The target is the gamma-butyrobetaine hydroxylase-like N-terminal domain-containing protein from Caldilineaceae.

Target sequence: MTTNPGARPQEITINRAASVMRILWLDGHASEFPLRWLRANCPCATCREERRAATMAVADPLRLTATPPPSTEVMGAEFVGQYAIRLTWSDGHATGIFPFAALRACCPCSTCNPEGMPSLVID

Starting binder, a nanobody numbered sequentially along its chain: QVQLVESGGGLVQAGDSLTLSCAASGRTTIILTSGWFRQHPGKEREFVASISSGGSSTYYADSVKGRFTISRDDVKNMVYLQMNSLKPEDTAVYYCAAGNTISRYPTEERYNYWGQGTQVTVSS

Predicted complex (target, then binder):
């Protein structure tokens, strides 16, 4: 478990109207992650493979012409141990576990990431 | 917006079981956490149990672990508290609560909506 208060959440709120997940960190900093970004960067094996396949489909455009966009509506959220949050999406997708250290590194505020949001890197 | 109504309270004897129910109605906002609190006569309200919106994360006060089980039925918009092996010390008004925030420290300030309470009395 990380001891960095800037990567340890105090509370997490889903604001449906603004389409963000807000994390208040123990160091007092707050991060607002757009739900679309969270869905696009879902770290589960299926979503990572779909992103890999989409990269390969740029080389073969006939393979992925009918893929529907994934849902960005959150239906639930829960802590996974002390290190991550799992989100449940309206399309039933619930396998994405977002580590807090990775989310904190991607905080979109101008102080943390002045060039904009990076991709979520789990490895 | 969200209205919560508890039911299932009553008078029982020590060792009995009782199930409390909480019906949610009204316009639905996102509910991330549902829980039960109780208030003993002359004391502050205390946490009993909570359940995440996904249903897989449950938390219990130490005084009720192993005896109480929280569950939910999203189709019926219901949250339940199964209370087994009841003791006179469980006598209290039980409140259903819901919130749009998950927190590592689930205090009553994190719950936005509250029911009216239902009395549970356990006689010896």
């Amino acid at each position: 478990m990380t001891t960095n208060p800037g990567a340890r959440p105090q509370e997490i709120t889903i604001n449906r109207a603004a389409s963000v997940m807000r994390i208040l960190w123990l160091d007092g900093h707050a991060s607002e992650f757009p739900l679309r970004w969270l869905r696009a960067n879902c770290p589960c094996a299926t979503c990572r493979e779909e992103r890999r396949a989409a990269t390969m489909a740029v080389a073969d455009p006939l393979r992925l012409t009918a893929t529907p966009p994934p849902s960005t509506e959150v239906m639930g959220a829960e802590f996974v141990g002390q290190y991550a949050i799992r989100l449940t999406w309206s399309d039933g997708h619930a396998t994405g576990i977002f580590p807090f250290a990775a989310l904190r590194a991607c905080c979109p505020c101008s102080t943390c990431n002045p060039e904009g949001m990076p991709s979520l890197v789990i490895d | 917006q969200v209205q919560l109504v508890e039911s299932g309270g009553g008078l029982v004897q020590a060792g009995d079981s009782l199930t409390l129910s909480c019906a949610a109605s009204g316009r639905t906002t996102i509910i991330l956490t549902s829980g039960w609190f109780r208030q003993h006569p002359g004391k502050e309200r205390e946490f009993v149990a909570s359940i995440s919106s996904g249903g897989s994360s449950t938390y219990y006060a130490d005084s009720v672990k192993g005896r109480f089980t929280i569950s939910r039925d999203d189709v019926k918009n219901m949250v339940y508290l199964q209370m087994n092996s009841l003791k006179p010390e469980d006598t209290a008004v039980y409140y259903c609560a819901a919130g749009n925030t998950i927190s590592r420290y689930p205090t009553e300030e994190r719950y936005n909506y509250w029911g009216q309470g239902t009395q549970v009395t356990v006689s010896s």

Every structure and binding outcome described here comes from computation, not from experiment.

In the binder, Ser52 of CDR2 hydrogen-bonds to target Glu78, while Thr101 of CDR3 rests against target Glu11 and hydrogen-bonds to Thr13. Do S52T and T101S confer improved recognition of the target?

No; predicted recognition is about the same, and the starting design remains the parent sequence. Thr52 touches Glu78 without the hydrogen bond, and Ser101 moves its hydrogen bond to Glu11 while still touching Thr13. Small hydroxyl side chains seem able to stand in for one another here.

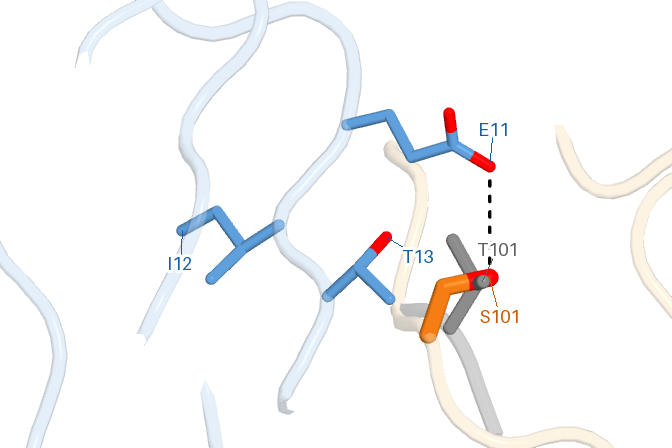
T101S is shown with the old side chain in gray, the new one in orange, and target Glu11, Ile12 and Thr13 in blue. Only one of the repeated predictions is pictured each time, with dashes for its possible hydrogen bonds; only those that persist from model to model count as bonds in the text.

With binder Thr101 still lying against target Glu11 and Thr13, will T101R let the binder engage the target more strongly?

No, less strongly, by prediction, so it is dropped. Arginine might seem a natural partner for Glu11, but the variant cannot be placed reliably on the target. Its side chain may be too long to sit comfortably against this strand.

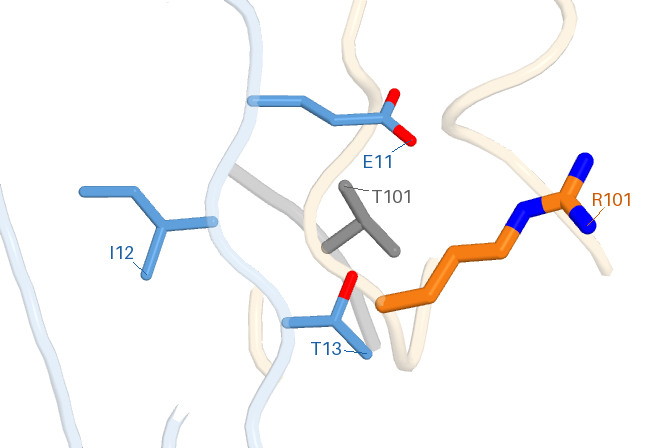
The T101R variant is laid onto the earlier design's pose beside target Glu11, Ile12 and Thr13.

In the binder's CDR1, Ile30 contacts target Ile14, Arg16 and Val74, and Leu32 contacts Ile14 and Gly76. Binder Arg104 shares a backbone hydrogen bond with target Gln10. Does combining I30K, L32V and R104D favour binding or disfavour it?

It disfavours predicted binding and is discarded. No dependable bound structure emerges. Adding a charge and shortening a side chain could both spoil the nonpolar packing around Ile14, though the charge reversal at 104 may also contribute.

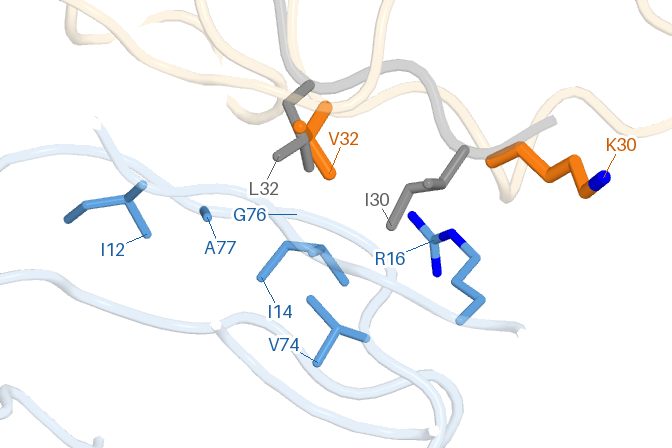
L32V and I30K are shown with target Ile12, Ile14, Arg16, Val74, Gly76 and Ala77.

T101L puts a nonpolar side chain where the binder's threonine meets target Glu11 and Thr13. Does it improve binding?

No, it makes predicted binding worse, and threonine stays. Leucine's contacts are uncertain, but its failure alongside arginine suggests that bulk matters more than charge here.

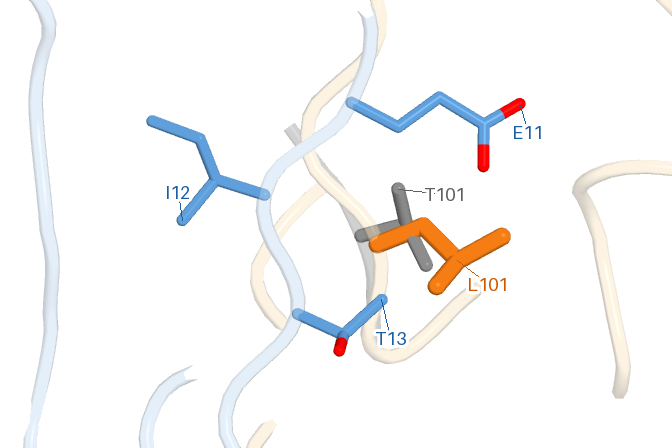
T101L is shown beside target Glu11, Ile12 and Thr13.

S52K replaces a serine bonded to target Glu78, and T101Y replaces the threonine bonded to target Thr13. Does the pair confer improved recognition?

No, modelled recognition worsens, and the parent sequence stands. There is no trustworthy structure to show whether the lysine reaches Glu78. Tyrosine fits the pattern of excess bulk at 101, although either substitution could be responsible.

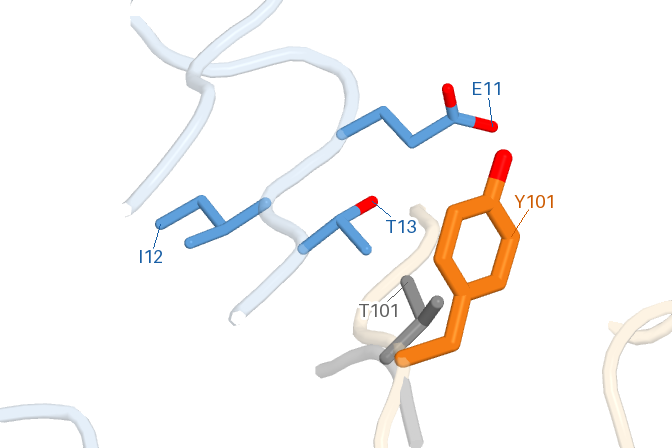
T101Y is shown beside target Glu11, Ile12 and Thr13.

Binder Leu32 lies against target Ile14 and Gly76, Ser53 hydrogen-bonds to the backbone of target Ala77, and Gly55 only grazes target Glu78. Will L32I, S53D and G55M let the binder engage more strongly?

No, it is expected to engage less strongly, and none is kept. The binding geometry is unresolved, so the cause is open. Aspartate may be unwelcome near the acidic Glu78, or replacing glycine may restrict the shape of CDR2.

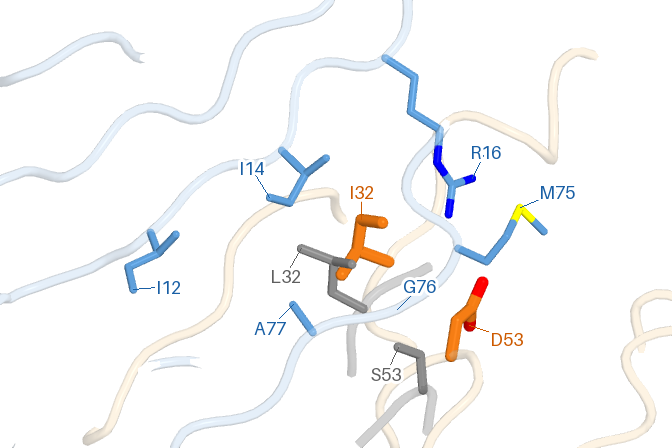
L32I and S53D are shown with target Ile12, Ile14, Arg16, Met75, Gly76 and Ala77.

Ser57 in the binder's CDR2 makes only glancing contact with target Glu78 and Phe79. Does S57N favour binding or disfavour it?

It favours predicted binding by a large margin and enters the parent sequence. Asn57 hydrogen-bonds to the backbone of Phe79 and packs against that residue. As the only substitution, it earns the credit: the longer amide probably reaches a strand backbone that serine could not.

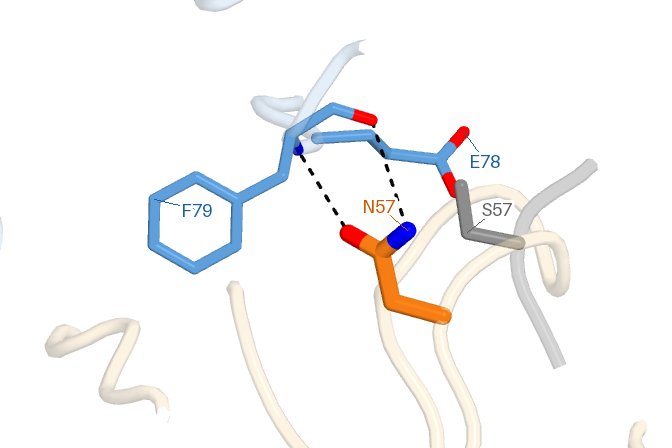
S57N is shown beside target Glu78 and Phe79.

In this new parent sequence, Arg104 lies against target Phe79 and Gln82 and hydrogen-bonds to the Gly81 backbone. Binder Thr29 just brushes target Arg16. Do T29V and R104Y improve binding?

Yes, predicted binding improves, and both are carried forward. Tyr104 keeps the arginine's contacts and adds target Pro9 and Phe100, while Val29 remains peripheral. An aromatic ring suits these nonpolar neighbours and is the likelier source of the gain, though this step does not isolate it.

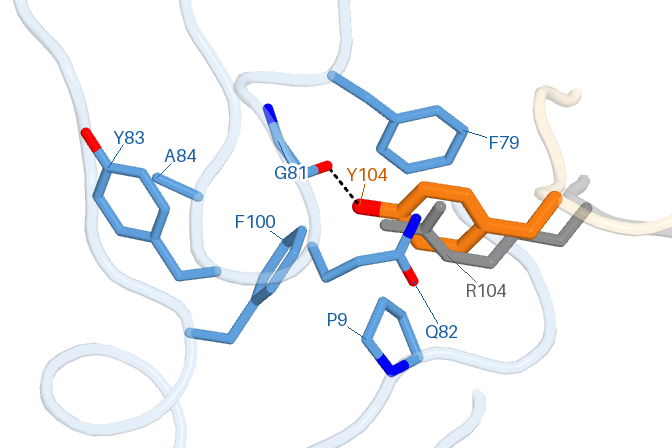
R104Y is shown among target residues including Pro9, Phe79, Gly81, Gln82 and Phe100.

Binder Ile30 now nestles among target Ile14, Arg16, Val74 and Met75. Gly54 skims target Glu78, and Ser103 bonds to the backbone of target Gln10 while touching Glu11. Do I30F, G54S and S103D confer improved recognition?

No, computed recognition worsens sharply, and the set is rejected. No reliable complex is available to explain why. Phenylalanine may overfill the space at 30, while aspartate would remove a hydroxyl donor and put negative charge beside Glu11.

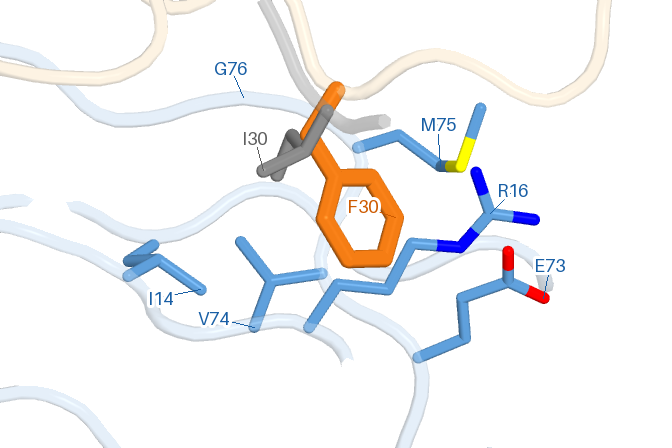
I30F is shown with target Ile14, Arg16, Glu73, Val74, Met75 and Gly76.

Binder Ser56 hydrogen-bonds to target Glu78 through both backbone and side chain, and Thr101 still meets target Glu11 and Thr13. Will S56L with T101R let the binder engage more strongly?

No, less strongly in the model, so neither is retained. Leu56 touches Glu78 but keeps only the backbone bond. Arg101 forms a salt bridge with Glu11, and binder Gly54 gains a backbone bond to Glu78. However, binder Asn100 loses its hydrogen bonds to the backbone of target Ile14, and Ser103 loses contact with Glu11. A long residue at 101 may dislodge its neighbours, costing more than the salt bridge returns.

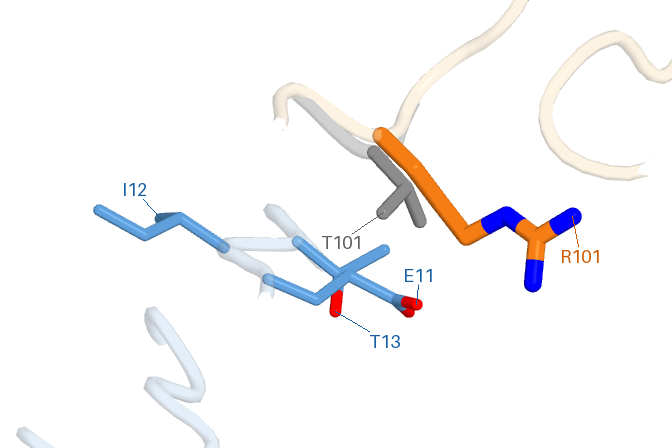
T101R is shown beside target Glu11, Ile12 and Thr13.

S56G removes a hydroxyl bonded to target Glu78. Y104R replaces the tyrosine that touches target Pro9, Phe79, Gln82 and Phe100 and bonds to Gly81. Does the pair favour binding or disfavour it?

It strongly disfavours predicted binding and is dropped. Gly56 retains only its backbone bond, and binder Ser52 stops packing against Glu78. Arg104 reaches just Phe79 and Gln82. The result supports a role for the aromatic ring, although the losses at Glu78 may share the blame.

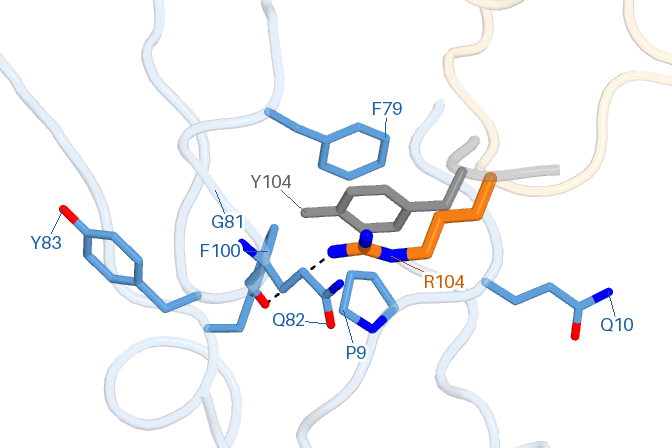
Y104R is shown among target residues including Pro9, Phe79, Gly81, Gln82 and Phe100.

Binder Gly54 hardly meets target Glu78, whereas Asn57 bonds to the backbone of target Phe79 and Tyr104 sits among target Pro9, Phe79, Gln82 and Phe100. Do G54Y, N57S and Y104I improve binding?

No, they make predicted binding far worse, leaving the parent sequence unchanged. Tyr54 gains contact with Glu78 and a hydrogen bond to target Thr88, but Ser57 loses the Phe79 bond. Ile104 trades the tyrosine's partners for packing and a backbone bond with target Gln10, and binder Gly55 and Ser103 lose hydrogen bonds. The new contacts apparently cannot replace those surrendered.

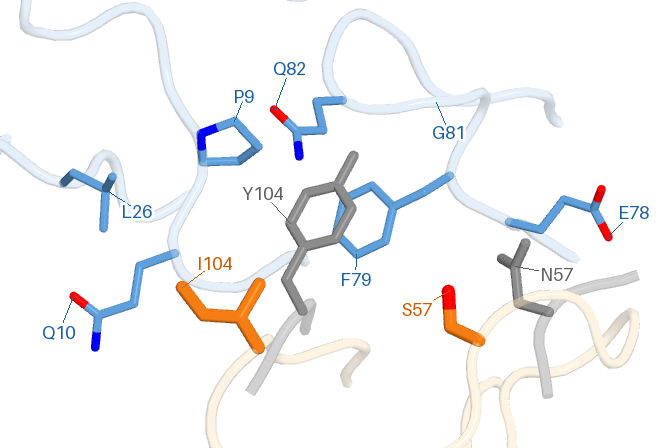
Y104I and N57S are shown with target residues including Pro9, Gln10, Glu78, Phe79 and Gln82.

Binder Arg27 is at the fringe of target Arg16, Thr101 lies against target Glu11 and Thr13, and Tyr104 occupies the patch around target Phe79 and Phe100. Do R27K, T101K and Y104S confer improved recognition?

No, predicted recognition is much worse, and all are discarded. Lys27 stays marginal, and Ser104 scarcely reaches Phe79. Lys101 forms a salt bridge with Glu11, but binder Asn100 again loses its bonds to target Ile14. This step probably combines too much length at 101 with too little surface at 104.

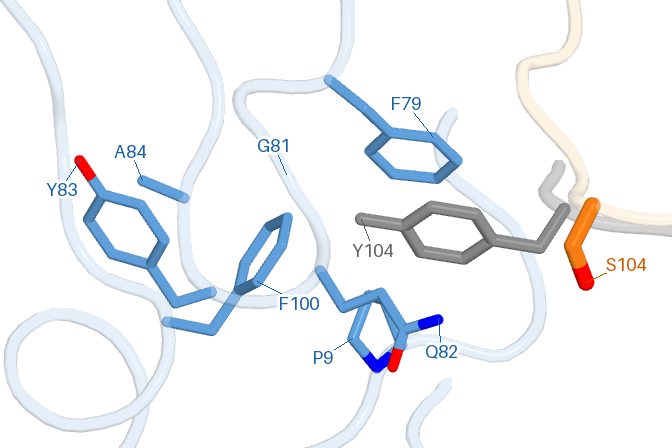
Y104S is shown among target residues including Pro9, Phe79, Gly81, Gln82 and Phe100.

Thr28 in the binder's CDR1 makes only faint contact with target Arg16. Will T28D let the binder engage more strongly?

No, about as strongly by prediction, and it is not adopted. Asp28 also only grazes Arg16 and forms no salt bridge. An opposite charge seems to offer little unless it is positioned to pair.

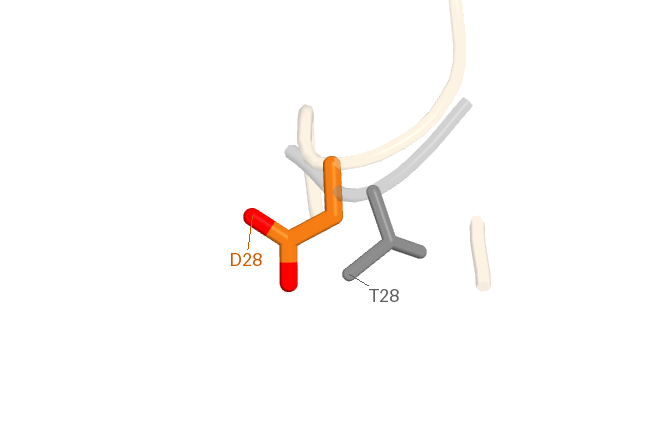
T28D is shown with no target residue close enough to be drawn.

Binder Ser53 now lightly touches target Met75, Gly76 and Ala77, and Tyr59 brushes target Phe79. Ser103 bonds to the backbone of target Gln10 and rests against Glu11. Does combining S53G, Y59K and S103Q favour binding or disfavour it?

It heavily disfavours modelled binding and is rejected. The new contacts cannot be assigned with confidence. Ser103 has the clearest interactions to lose and was also replaced in an earlier large setback, but altered CDR2 structure could matter too.

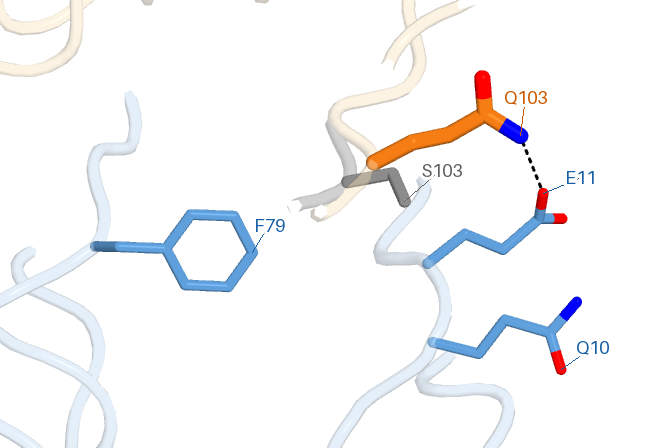
S103Q is shown with target Gln10, Glu11 and Phe79.

Binder Ser52 and Ser56 both hydrogen-bond to target Glu78, while Thr33 has no consistent target contact. Do T33S, S52N and S56R improve binding?

Yes, predicted binding improves, and all three are kept. Arg56 packs against Glu78 and forms a salt bridge with it, despite lying near the positive charge of target Arg86. Binder Ile102 also gains contact with Glu78, while Gly55 loses its backbone bond there. Asn52 only skims target Ala77 and Phe79, and Ser33 still has no steady partner. The salt bridge is a plausible cause, but no variant tests it alone.

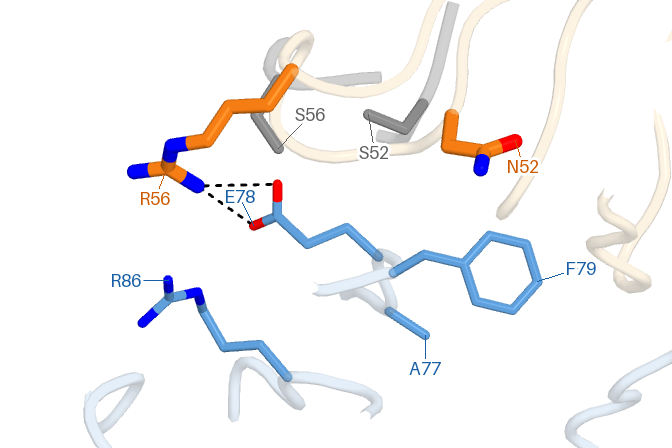
S56R and S52N are shown with target Ala77, Glu78, Phe79 and Arg86.

The best design overall carries T29V, T33S, S52N, S56R, S57N and R104Y. It is predicted to bind far better than the start, with a confidently modelled interface.

Final sequence: QVQLVESGGGLVQAGDSLTLSCAASGRTVIILSSGWFRQHPGKEREFVASINSGGRNTYYADSVKGRFTISRDDVKNMVYLQMNSLKPEDTAVYYCAAGNTISYYPTEERYNYWGQGTQVTVSS

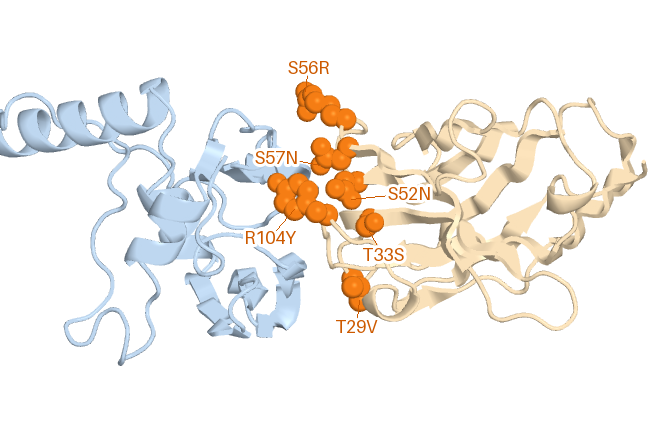
The whole final complex is shown with the target in pale blue, the binder in pale orange, and side chains that differ from the start as orange spheres.

The predictions favour a binder that grips two stretches of the target, Gln10 to Arg16 and Val74 to Gln82, often through their backbone. Along the first, binder Asn100, Ile102 and Ser103 bond to the backbone of target Ile14, Ile12 and Gln10, respectively, and Arg110 pairs with target Glu11. Position 101 suits a small hydroxyl side chain. Aliphatic Ile30 and Leu32 in the binder span both stretches around target Ile14.

Along the second stretch, the clearest preference is for asparagine at binder position 57, reaching the backbone of target Phe79. Combined substitutions also support tyrosine at 104, against target Phe79 and Phe100, and arginine at 56, opposite target Glu78.

The predictions argue against bulky residues at binder position 101, even those that offer a salt bridge. Less directly, they argue against losing the ring at 104, replacing Ser103, or putting charge or extra bulk at 30.